Target, a TetR/AcrR family transcriptional regulator from Actinomycetes: MKSNVKPTSEEIDRALIDIAAFVFARHGFAQGTVQAIADAAGYSKAAVLKRFGSKERIQDAVVAHAEQASSTLARIGAAQPVGPRRDAVLVEALVEMLGERPGMGALVMGAFWLTREPEVLERLTGAQRTLMEAFDPEVWGDEERRVRVVAAIGAVTAAMMARRDENHPDRADVIVAAGLGALGHRPGS

Starting binder, a 121-residue nanobody: QVQLVESGGGLVQPGGSLRLSCAASGITGPILLMGWYRQAPGKQRELVARSNTEGITKYADSVKGRFTISRDNDKSTVYLQMNSLKPEDTAVYYCNILHSLPGIFSFRNSWGQGTQVTVSS

Backbone model:
């Protein structure tokens, strides 16, 4: 729904960062351009550059948002002991976050991992590691657990990406159930 | 290409000590887990010790208190200090590194060629 009120500077920045995440997910960081971000957002290239300074600063903002998202999920999970309860609150939180920031979901599933910039790659793999470890700090030593966590994140992300309509949260319960099923937890039968 | 080169194996008497080293090269992504496994003749490969990047370690029960895993600050070398060695520790010891690759949740286990440890009187 569009508002009659002009968006704030912060709202514009958040929307641009989410759109940039889509562009980078589709093309990778190397191939993504400020022009593509500007076109998708409905702004001139000059206006986008005036706000952020450079493509590199836009990339930094996208990566920072991914890091913040993973840290937030880690804090949510840490309130529960490792096991089914932690898994449930994390899957629920992931669904909510992807509904609010669909560009983050596109980033996870997209081609941005084809970057050749070592700092960007290190930060993104760090965010990914934080998300994996949010489920279980010993995840790396348990191959089955690793596979199930990846599958749950993938299932939730893909399902949320497939929902491109206005928010209809009546199906969020099915997506949560799919994520928990991937983790090896039985949904109610 | 990723290469893991173990060294420090050999023949030692019971009660002796050895220090194994594993030098890693060609790793382009963050290291997630480093560890040592061993395989005695006729047995399956088993975990001996592992450490994540935060220093959280795990040891097989049979070596706890006798073996210590550690790593260099540069993160390219992992060590296994083996004290109070027993004949049952005789095996080929393998270095293993779990590391990130570019891509969506892309990880790889890389293995060394192994180094023989023999504990006999």
């Amino acid at each position: 729904m569009k508002s009659n009120v002009k968006p704030t500077s912060e709202e514009i920045d958040r929307a641009l960062i989410d759109i940039a995440a889509f562009v980078f997910a589709r093309h990778g960081f190397a191939q993504g351009t400020v022009q593509a971000i500007a076109d998708a957002a409905g702004y001139s290239k000059a206006a986008v550059l005036k706000r952020f300074g450079s493509k590199e600063r836009i990339q930094d903002a996208v990566v920072a948002h991914a890091e913040q998202a993973s840290s937030t999920l880690a804090r949510i999970g840490a309130a529960q002991p490792v096991g089914p309860r932690r898994d449930a609150v994390l899957v629920e939180a992931l669904v909510e976050m992807l509904g609010e920031r669909p560009g983050m979901g596109a980033l996870v599933m997209g081609a941005f991992w084809l970057t050749r910039e070592p700092e960007v790659l290190e930060r993104l793999t760090g965010a990914q590691r934080t998300l994996m470890e949010a489920f279980d700090p010993e995840v790396w030593g348990d191959e089955e657990r690793r596979v199930r966590v990846v599958a749950a994140i993938g299932a939730v992300t893909a399902a949320m990406m497939a929902r491109r309509d206005e928010n209809h949260p009546d199906r969020a319960d099915v997506i949560v159930a799919a994520g928990l099923g991937a983790l090896g937890h039985r949904p109610g039968s | 290409q990723v290469q893991l080169v173990e060294s420090g194996g050999g023949l030692v008497q019971p009660g002796g000590s050895l220090r194994l080293s594993c030098a890693a090269s060609g790793i382009t992504g963050p290291i997630l887990l480093m560890g040592w496994y061993r395989q005695a003749p006729g047995k399956q490969r088993e975990l001996v010790a592992r450490s994540n990047t935060e220093g959280i370690t795990k040891y097989a029960d049979s070596v706890k208190g006798r073996f210590t895993i550690s790593r260099d600050n540069d993160k390219s070398t992992v060590y296994l200090q083996m004290n109070s060695l027993k004949p049952e520790d005789t095996a080929v010891y393998y270095c293993n590194i779990l590391h990130s690759l570019p891509g969506i949740f892309s990880f790889r286990n890389s293995w060394g060629q192994g180094t023989q440890v023999t504990v006999s009187s």

The site is a helical surface running from target Val108 to Ile153, with Met109, Pro137 and Glu138 in loops. It mixes greasy side chains (Leu121, Met132, Trp140, Val150) with charged ones (Glu122, Arg129, Glu133). All structures and binding outcomes here are computer predictions, not measurements.

Numbering is sequential along each chain, not Kabat or IMGT. Unless marked otherwise, residues I mention up to 107 are the binder's and higher ones are the target's. Each trial is compared with the template, meaning the best design so far.

Trial 1, p.Leu32Met/p.Thr53Asn/p.Pro102Gln/p.Phe105Met, probably impairs binding. In the template, CDR3's Phe105 sits among target Gln128, Met132, Val150 and Ile153, Pro102 touches Leu121, and CDR1's Leu32 meets Arg129 and Trp140. The variant cannot be placed reliably. Flexible side chains may fit less snugly than the two rings, but the edits can't be separated.

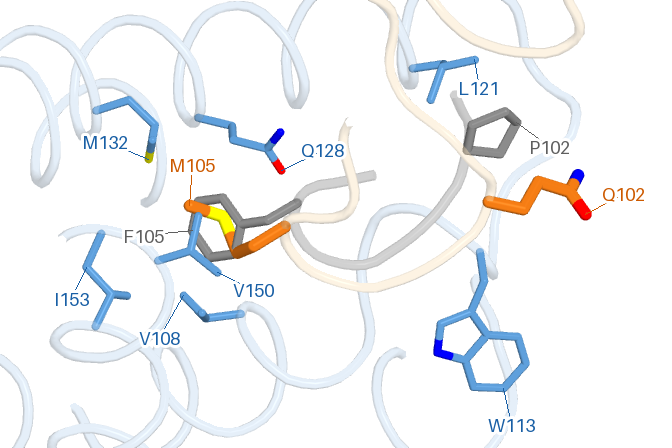
Binder edits p.Phe105Met and p.Pro102Gln, old side chains gray and new ones orange, with target residues including Leu121, Gln128 and Met132 in blue. Throughout, dashed lines are the polar contacts of just the one model drawn; a bond that most other predictions lack is treated as absent in the text.

In trial 2, carrying p.Pro102Tyr, the binder is predicted to bind like the template. Tyrosine keeps the Leu121 contact and reaches Thr125, while the Gly103 backbone gains a hydrogen bond to Gln128. These additions bring no evident benefit, so Pro102 stays.

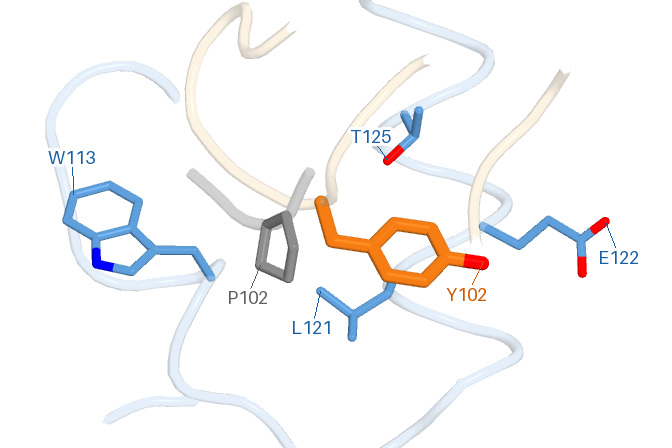
p.Pro102Tyr near target Leu121, Glu122 and Thr125.

Trial 3's p.Leu33Val/p.Ile104Tyr/p.Phe105Gln shows a large predicted loss of affinity. Leu33 rested on target Trp140, and Ile104 on Met109 and Trp113. No dependable pose emerges, though a polar glutamine is a plausible misfit in Phe105's largely hydrophobic surroundings.

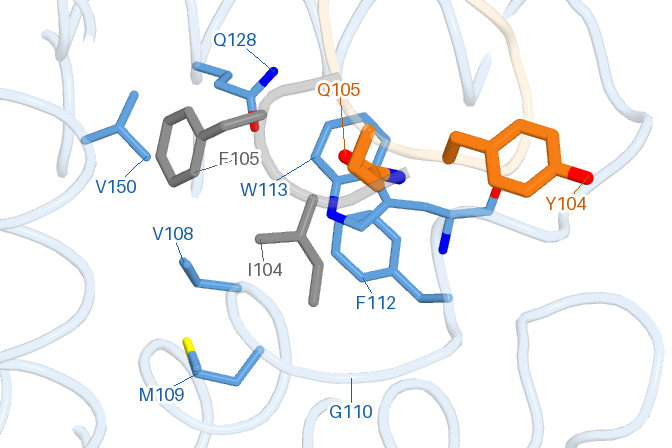
p.Phe105Gln and p.Ile104Tyr, overlaid on the earlier design's pose, near target Met109, Trp113 and Gln128.

Following p.Leu32Ile/p.Ile104Val/p.Ser106Gly/p.Phe107Ile in trial 4, the target is expected to be bound far worse. The new contacts are uncertain. CDR3's Phe107 lay against Trp140, so losing that ring could matter, as could loosening the loop with glycine.

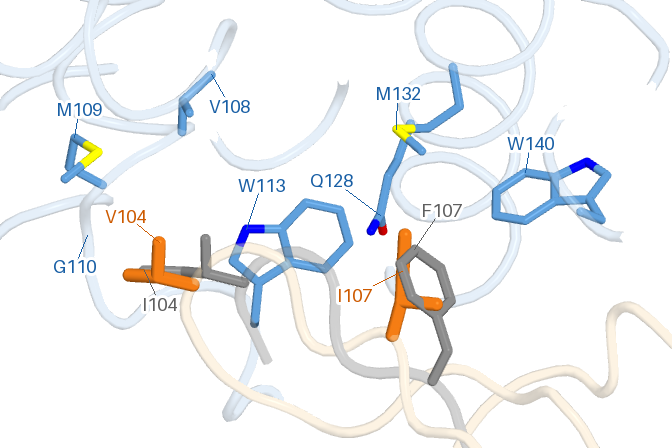
p.Ile104Val and p.Phe107Ile near target Met109, Trp113 and Trp140.

The p.Phe107Tyr variant, trial 5, shows essentially unchanged binding in the model. The ring still meets Trp140, so a hydroxyl seems tolerated. Elsewhere, binder Glu54 comes near the like-charged target Glu133. The edit is not kept.

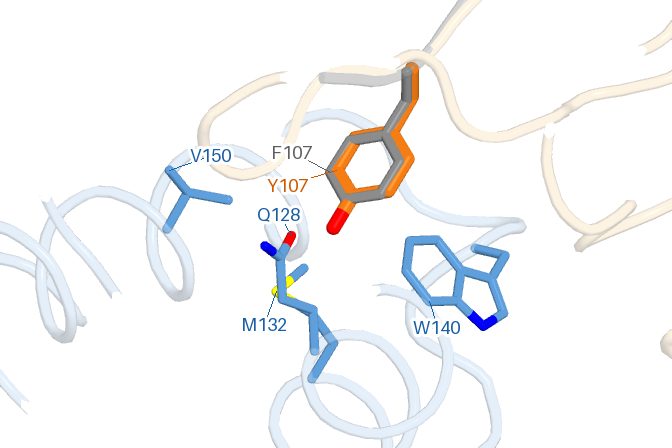
p.Phe107Tyr near target Met132, Trp140 and Val150.

Trial 6, p.Gly103Tyr/p.Phe105Tyr/p.Phe107Tyr, probably impairs binding severely, and gives no trustworthy complex. Since Tyr107 was neutral alone, suspicion falls on the other two. One adds bulk where Gly103 only grazed Trp113 and Gln128, and the other puts a hydroxyl into Phe105's greasy site.

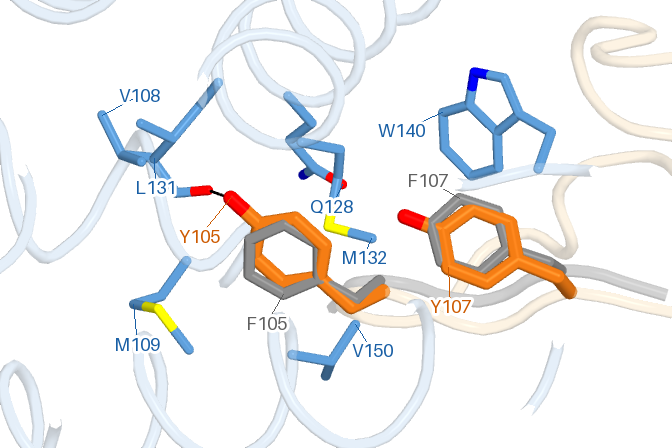
p.Phe105Tyr and p.Phe107Tyr near target Met132, Trp140 and Val150.

With p.Ser106Gly alone, trial 7's binder is predicted to bind worse than the template, and its position becomes uncertain. Ser106 had no stable target contact, so contacts don't explain this. Glycine may make the backbone between Phe105 and Phe107 too mobile.

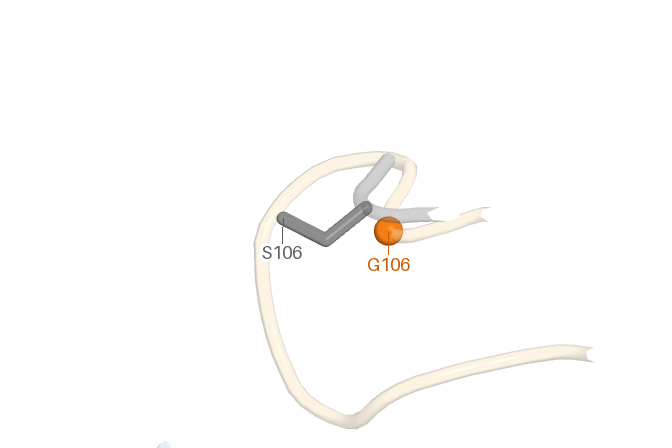
p.Ser106Gly, with no target residue close enough to draw.

Trial 8's p.Leu32Pro shows a predicted gain in affinity. Proline keeps the Trp140 contact and gives up Arg129, which Pro30 now touches, while Ile104 loses Trp113. The contacts offer no clear reason for the gain, but proline may hold CDR1 in a useful shape. This becomes the template.

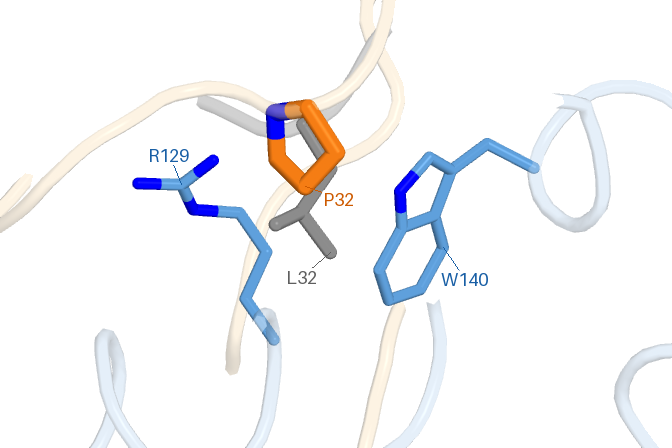
p.Leu32Pro beside target Arg129 and Trp140.

After p.Thr53Asp/p.Leu98Asn/p.Leu101Trp/p.Phe107Asn in trial 9, the target is expected to be bound much more weakly. In the template, CDR2's Thr53 hydrogen-bonds to Arg129, and CDR3's Leu98 and Phe107 both cover Trp140. The variant has no credible pose, and two small amides are probably poor partners for that broad indole.

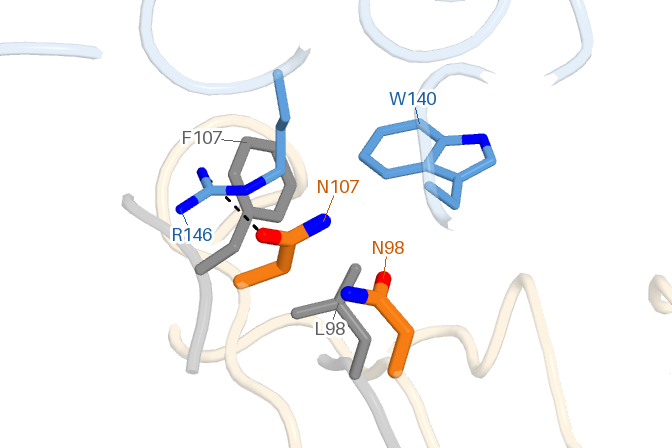
p.Phe107Asn and p.Leu98Asn near target Trp140 and Arg146.

Trial 10's p.Gly29Leu/p.Thr53Ser/p.Ile56Phe/p.Ile104Pro variant shows better predicted binding. Where glycine only brushed Glu122, Leu29 lies against Leu121 and Glu122. Phe56 likewise turns a glancing touch on Pro137 and Glu138 into real packing. Ser53 keeps the Arg129 hydrogen bond, Pro104 keeps Met109, and Arg50 gains a salt bridge to Glu138. Filling out the edges of the interface may be what helps, though no single edit can be credited. All four enter the template.

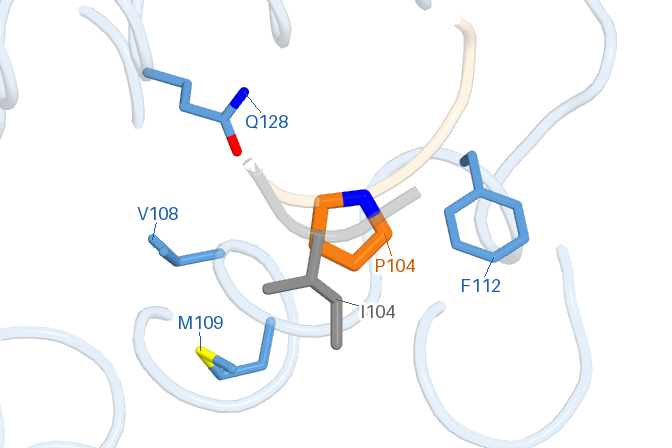
p.Ile104Pro near target Val108, Met109 and Phe112.

Trial 11, p.Pro30Asn/p.Arg50Phe/p.Gly103Ser/p.Pro104Tyr, probably weakens binding. Asn30 trades Glu122 for hydrogen bonds to Thr125 and the Gly126 backbone, and Tyr104 adds Val108 and a hydrogen bond to the Gly154 backbone. However, Phe50 can make neither arginine's Glu138 salt bridge nor its hydrogen bond to the Gly141 backbone, and Phe105 loses Val108. Those losses may outweigh the gains.

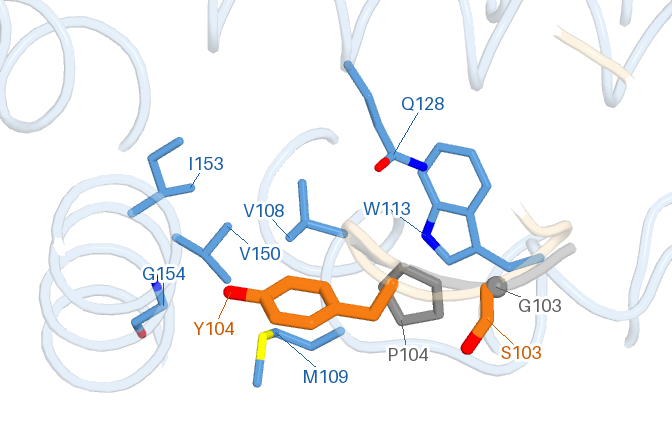
p.Pro104Tyr and p.Gly103Ser near target Val108, Met109, Trp113 and Gly154.

Carrying p.Leu29Ile/p.Ser53Lys/p.Phe107Leu, trial 12's binder is predicted to bind far worse, with no settled pose. Lysine would put a positive charge where serine bonded to the positive Arg129, and Leu107 removes a ring from Trp140. Either could hurt, as could reshaping Leu29's fit against Leu121.

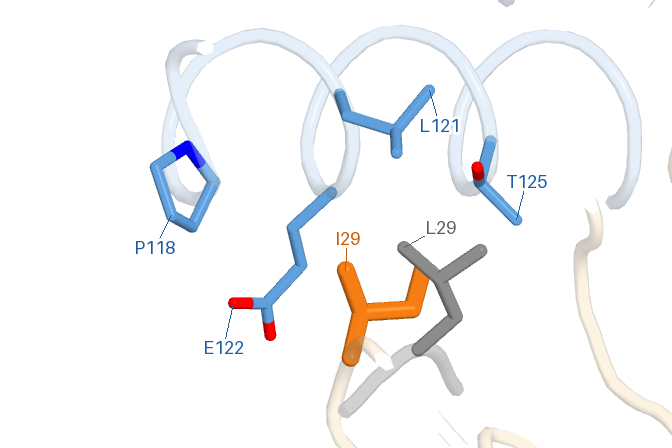
p.Leu29Ile near target Pro118, Leu121 and Glu122.

Trial 13's p.Leu33Arg/p.Asn52Glu/p.Phe105Tyr shows a steep drop in predicted affinity and cannot be placed with confidence. Arginine replaces a hydrophobic partner of Trp140, glutamate cannot donate Asn52's hydrogen bond to the Pro137 backbone, and Tyr105 again brings a hydroxyl to a greasy site.

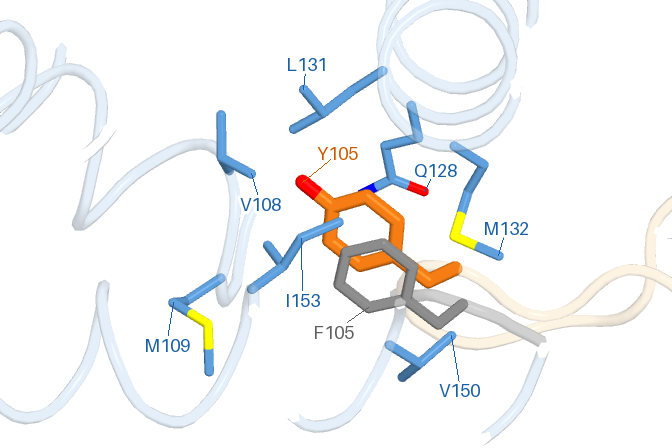
p.Phe105Tyr among target Val108, Met132, Val150 and Ile153.

Following p.Pro30Tyr/p.Gly103Phe/p.Pro104Gly in trial 14, the target is expected to be bound worse. Tyr30 leaves Glu122 and Thr125 for Arg129, Trp140 and a hydrogen bond to Glu133. Phe103 reaches Trp113, and Gly104 swaps Met109 for a backbone hydrogen bond to Gln128. Meanwhile CDR2 loses the Glu138 salt bridge and its hold on Pro137, suggesting that the new contacts come at that loop's expense.

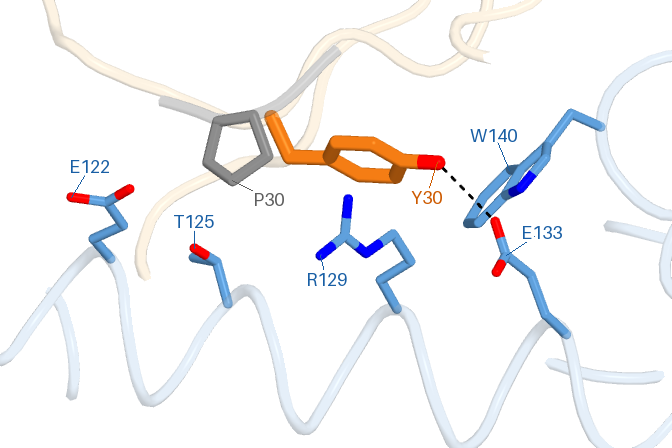
p.Pro30Tyr near target Thr125, Arg129, Glu133 and Trp140.

The p.Asn52Leu/p.Phe56Trp/p.Pro104Val/p.Phe105Leu variant, trial 15, shows much poorer predicted binding and no reliable arrangement. Leu52 has no side-chain donor for the Pro137 backbone, and Leu105, though hydrophobic, may underfill the space phenylalanine occupied.

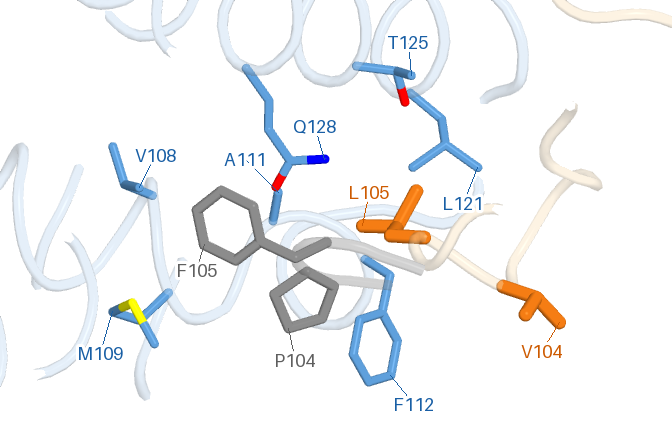
p.Phe105Leu and p.Pro104Val, overlaid on the earlier design's pose, near target Val108, Met109 and Gln128.

Trial 16, p.Pro30Ala/p.Pro32Gln/p.Phe56Met/p.Phe107Leu, probably impairs binding greatly. It removes both of these CDR1 prolines and the aromatic rings facing target Pro137 and Trp140. Rigidity and packing may both suffer, but the pose is too uncertain to say.

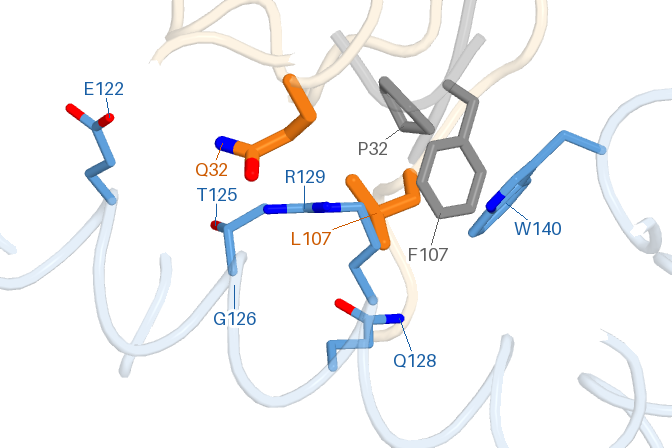
p.Phe107Leu and p.Pro32Gln near target Gln128, Arg129 and Trp140.

With p.Asn52Lys/p.Pro104Val/p.Phe105Gln, trial 17's binder is predicted to bind far worse than the template. Its contacts can't be read reliably. The edits disturb both the Pro137 hydrogen bond and CDR3's hydrophobic contacts, with glutamine again an unlikely match for Val150 and Ile153.

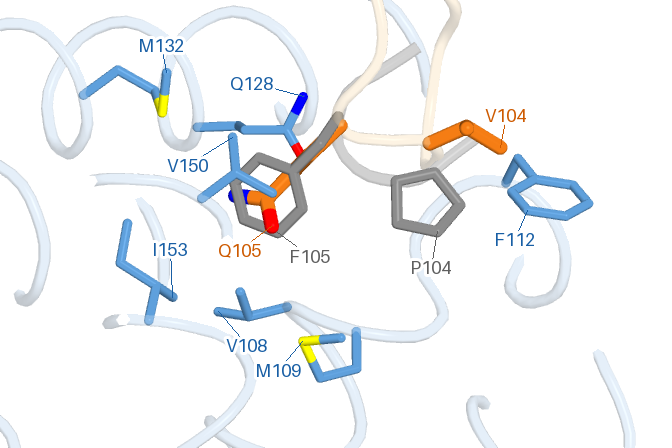
p.Phe105Gln and p.Pro104Val near target Met109, Val150 and Ile153.

Trial 18's p.Pro30Asn/p.Phe107Trp/p.Asn109Thr shows a gain in predicted affinity and is kept. Where Phe107 met only Trp140, tryptophan also spans Met132, Arg146 and Val150. Asn30 hydrogen-bonds to Thr125, which Ser100 now touches too, while binder position 109 has no lasting contact before or after. The larger ring is an attractive explanation, but it is never tested alone.

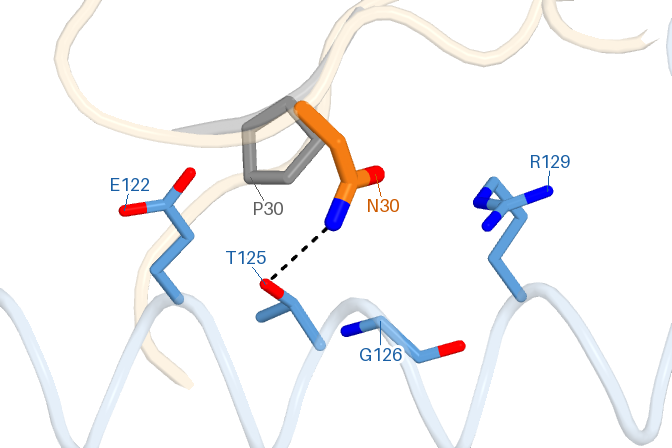
p.Pro30Asn near target Glu122, Thr125 and Gly126.

That design is the best overall, with a confidently modelled interface and far better predicted binding than the start. It carries p.Gly29Leu/p.Pro30Asn/p.Leu32Pro/p.Thr53Ser/p.Ile56Phe/p.Ile104Pro/p.Phe107Trp/p.Asn109Thr.

Final binder: QVQLVESGGGLVQPGGSLRLSCAASGITLNIPLMGWYRQAPGKQRELVARSNSEGFTKYADSVKGRFTISRDNDKSTVYLQMNSLKPEDTAVYYCNILHSLPGPFSWRTSWGQGTQVTVSS

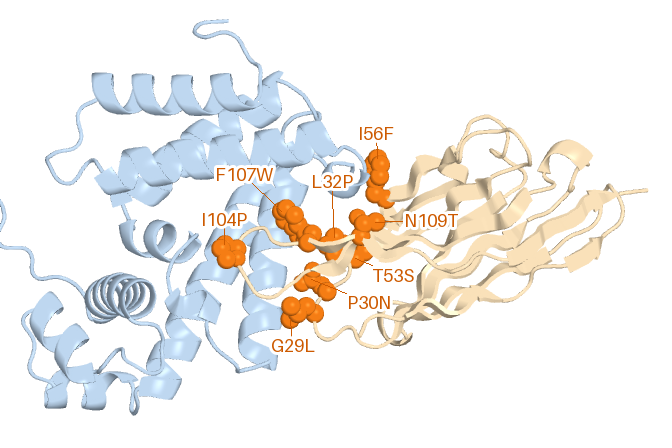
The final complex, target pale blue and binder pale orange, with side chains that differ from the start as orange spheres.

So what does this target want? The predictions favor a hydrophobic core: phenylalanine at binder position 105 against target Val108, Met132, Val150 and Ile153, and an aromatic at 107 (tryptophan in the best design) joining Pro32, Leu33 and Leu98 around target Trp140. Of these, only Pro32 is shown to help by itself.

Around that core, they favor Leu29 against Leu121, Asn30 bonding to Thr125, and Pro104 against Met109. In CDR2, they favor Arg50 paired with Glu138, Asn52 bonding to the Pro137 backbone, Phe56 covering that same target loop, and a small hydroxyl residue at 53 beside Glu54, both engaging Arg129.

They argue against glycine at 106, and against gaining contacts elsewhere while giving up CDR2's. Every variant that replaces Phe105 or Asn52, or makes 107 non-aromatic, is also predicted to bind worse. Those changes always came with other edits, so treat them as warnings rather than isolated effects.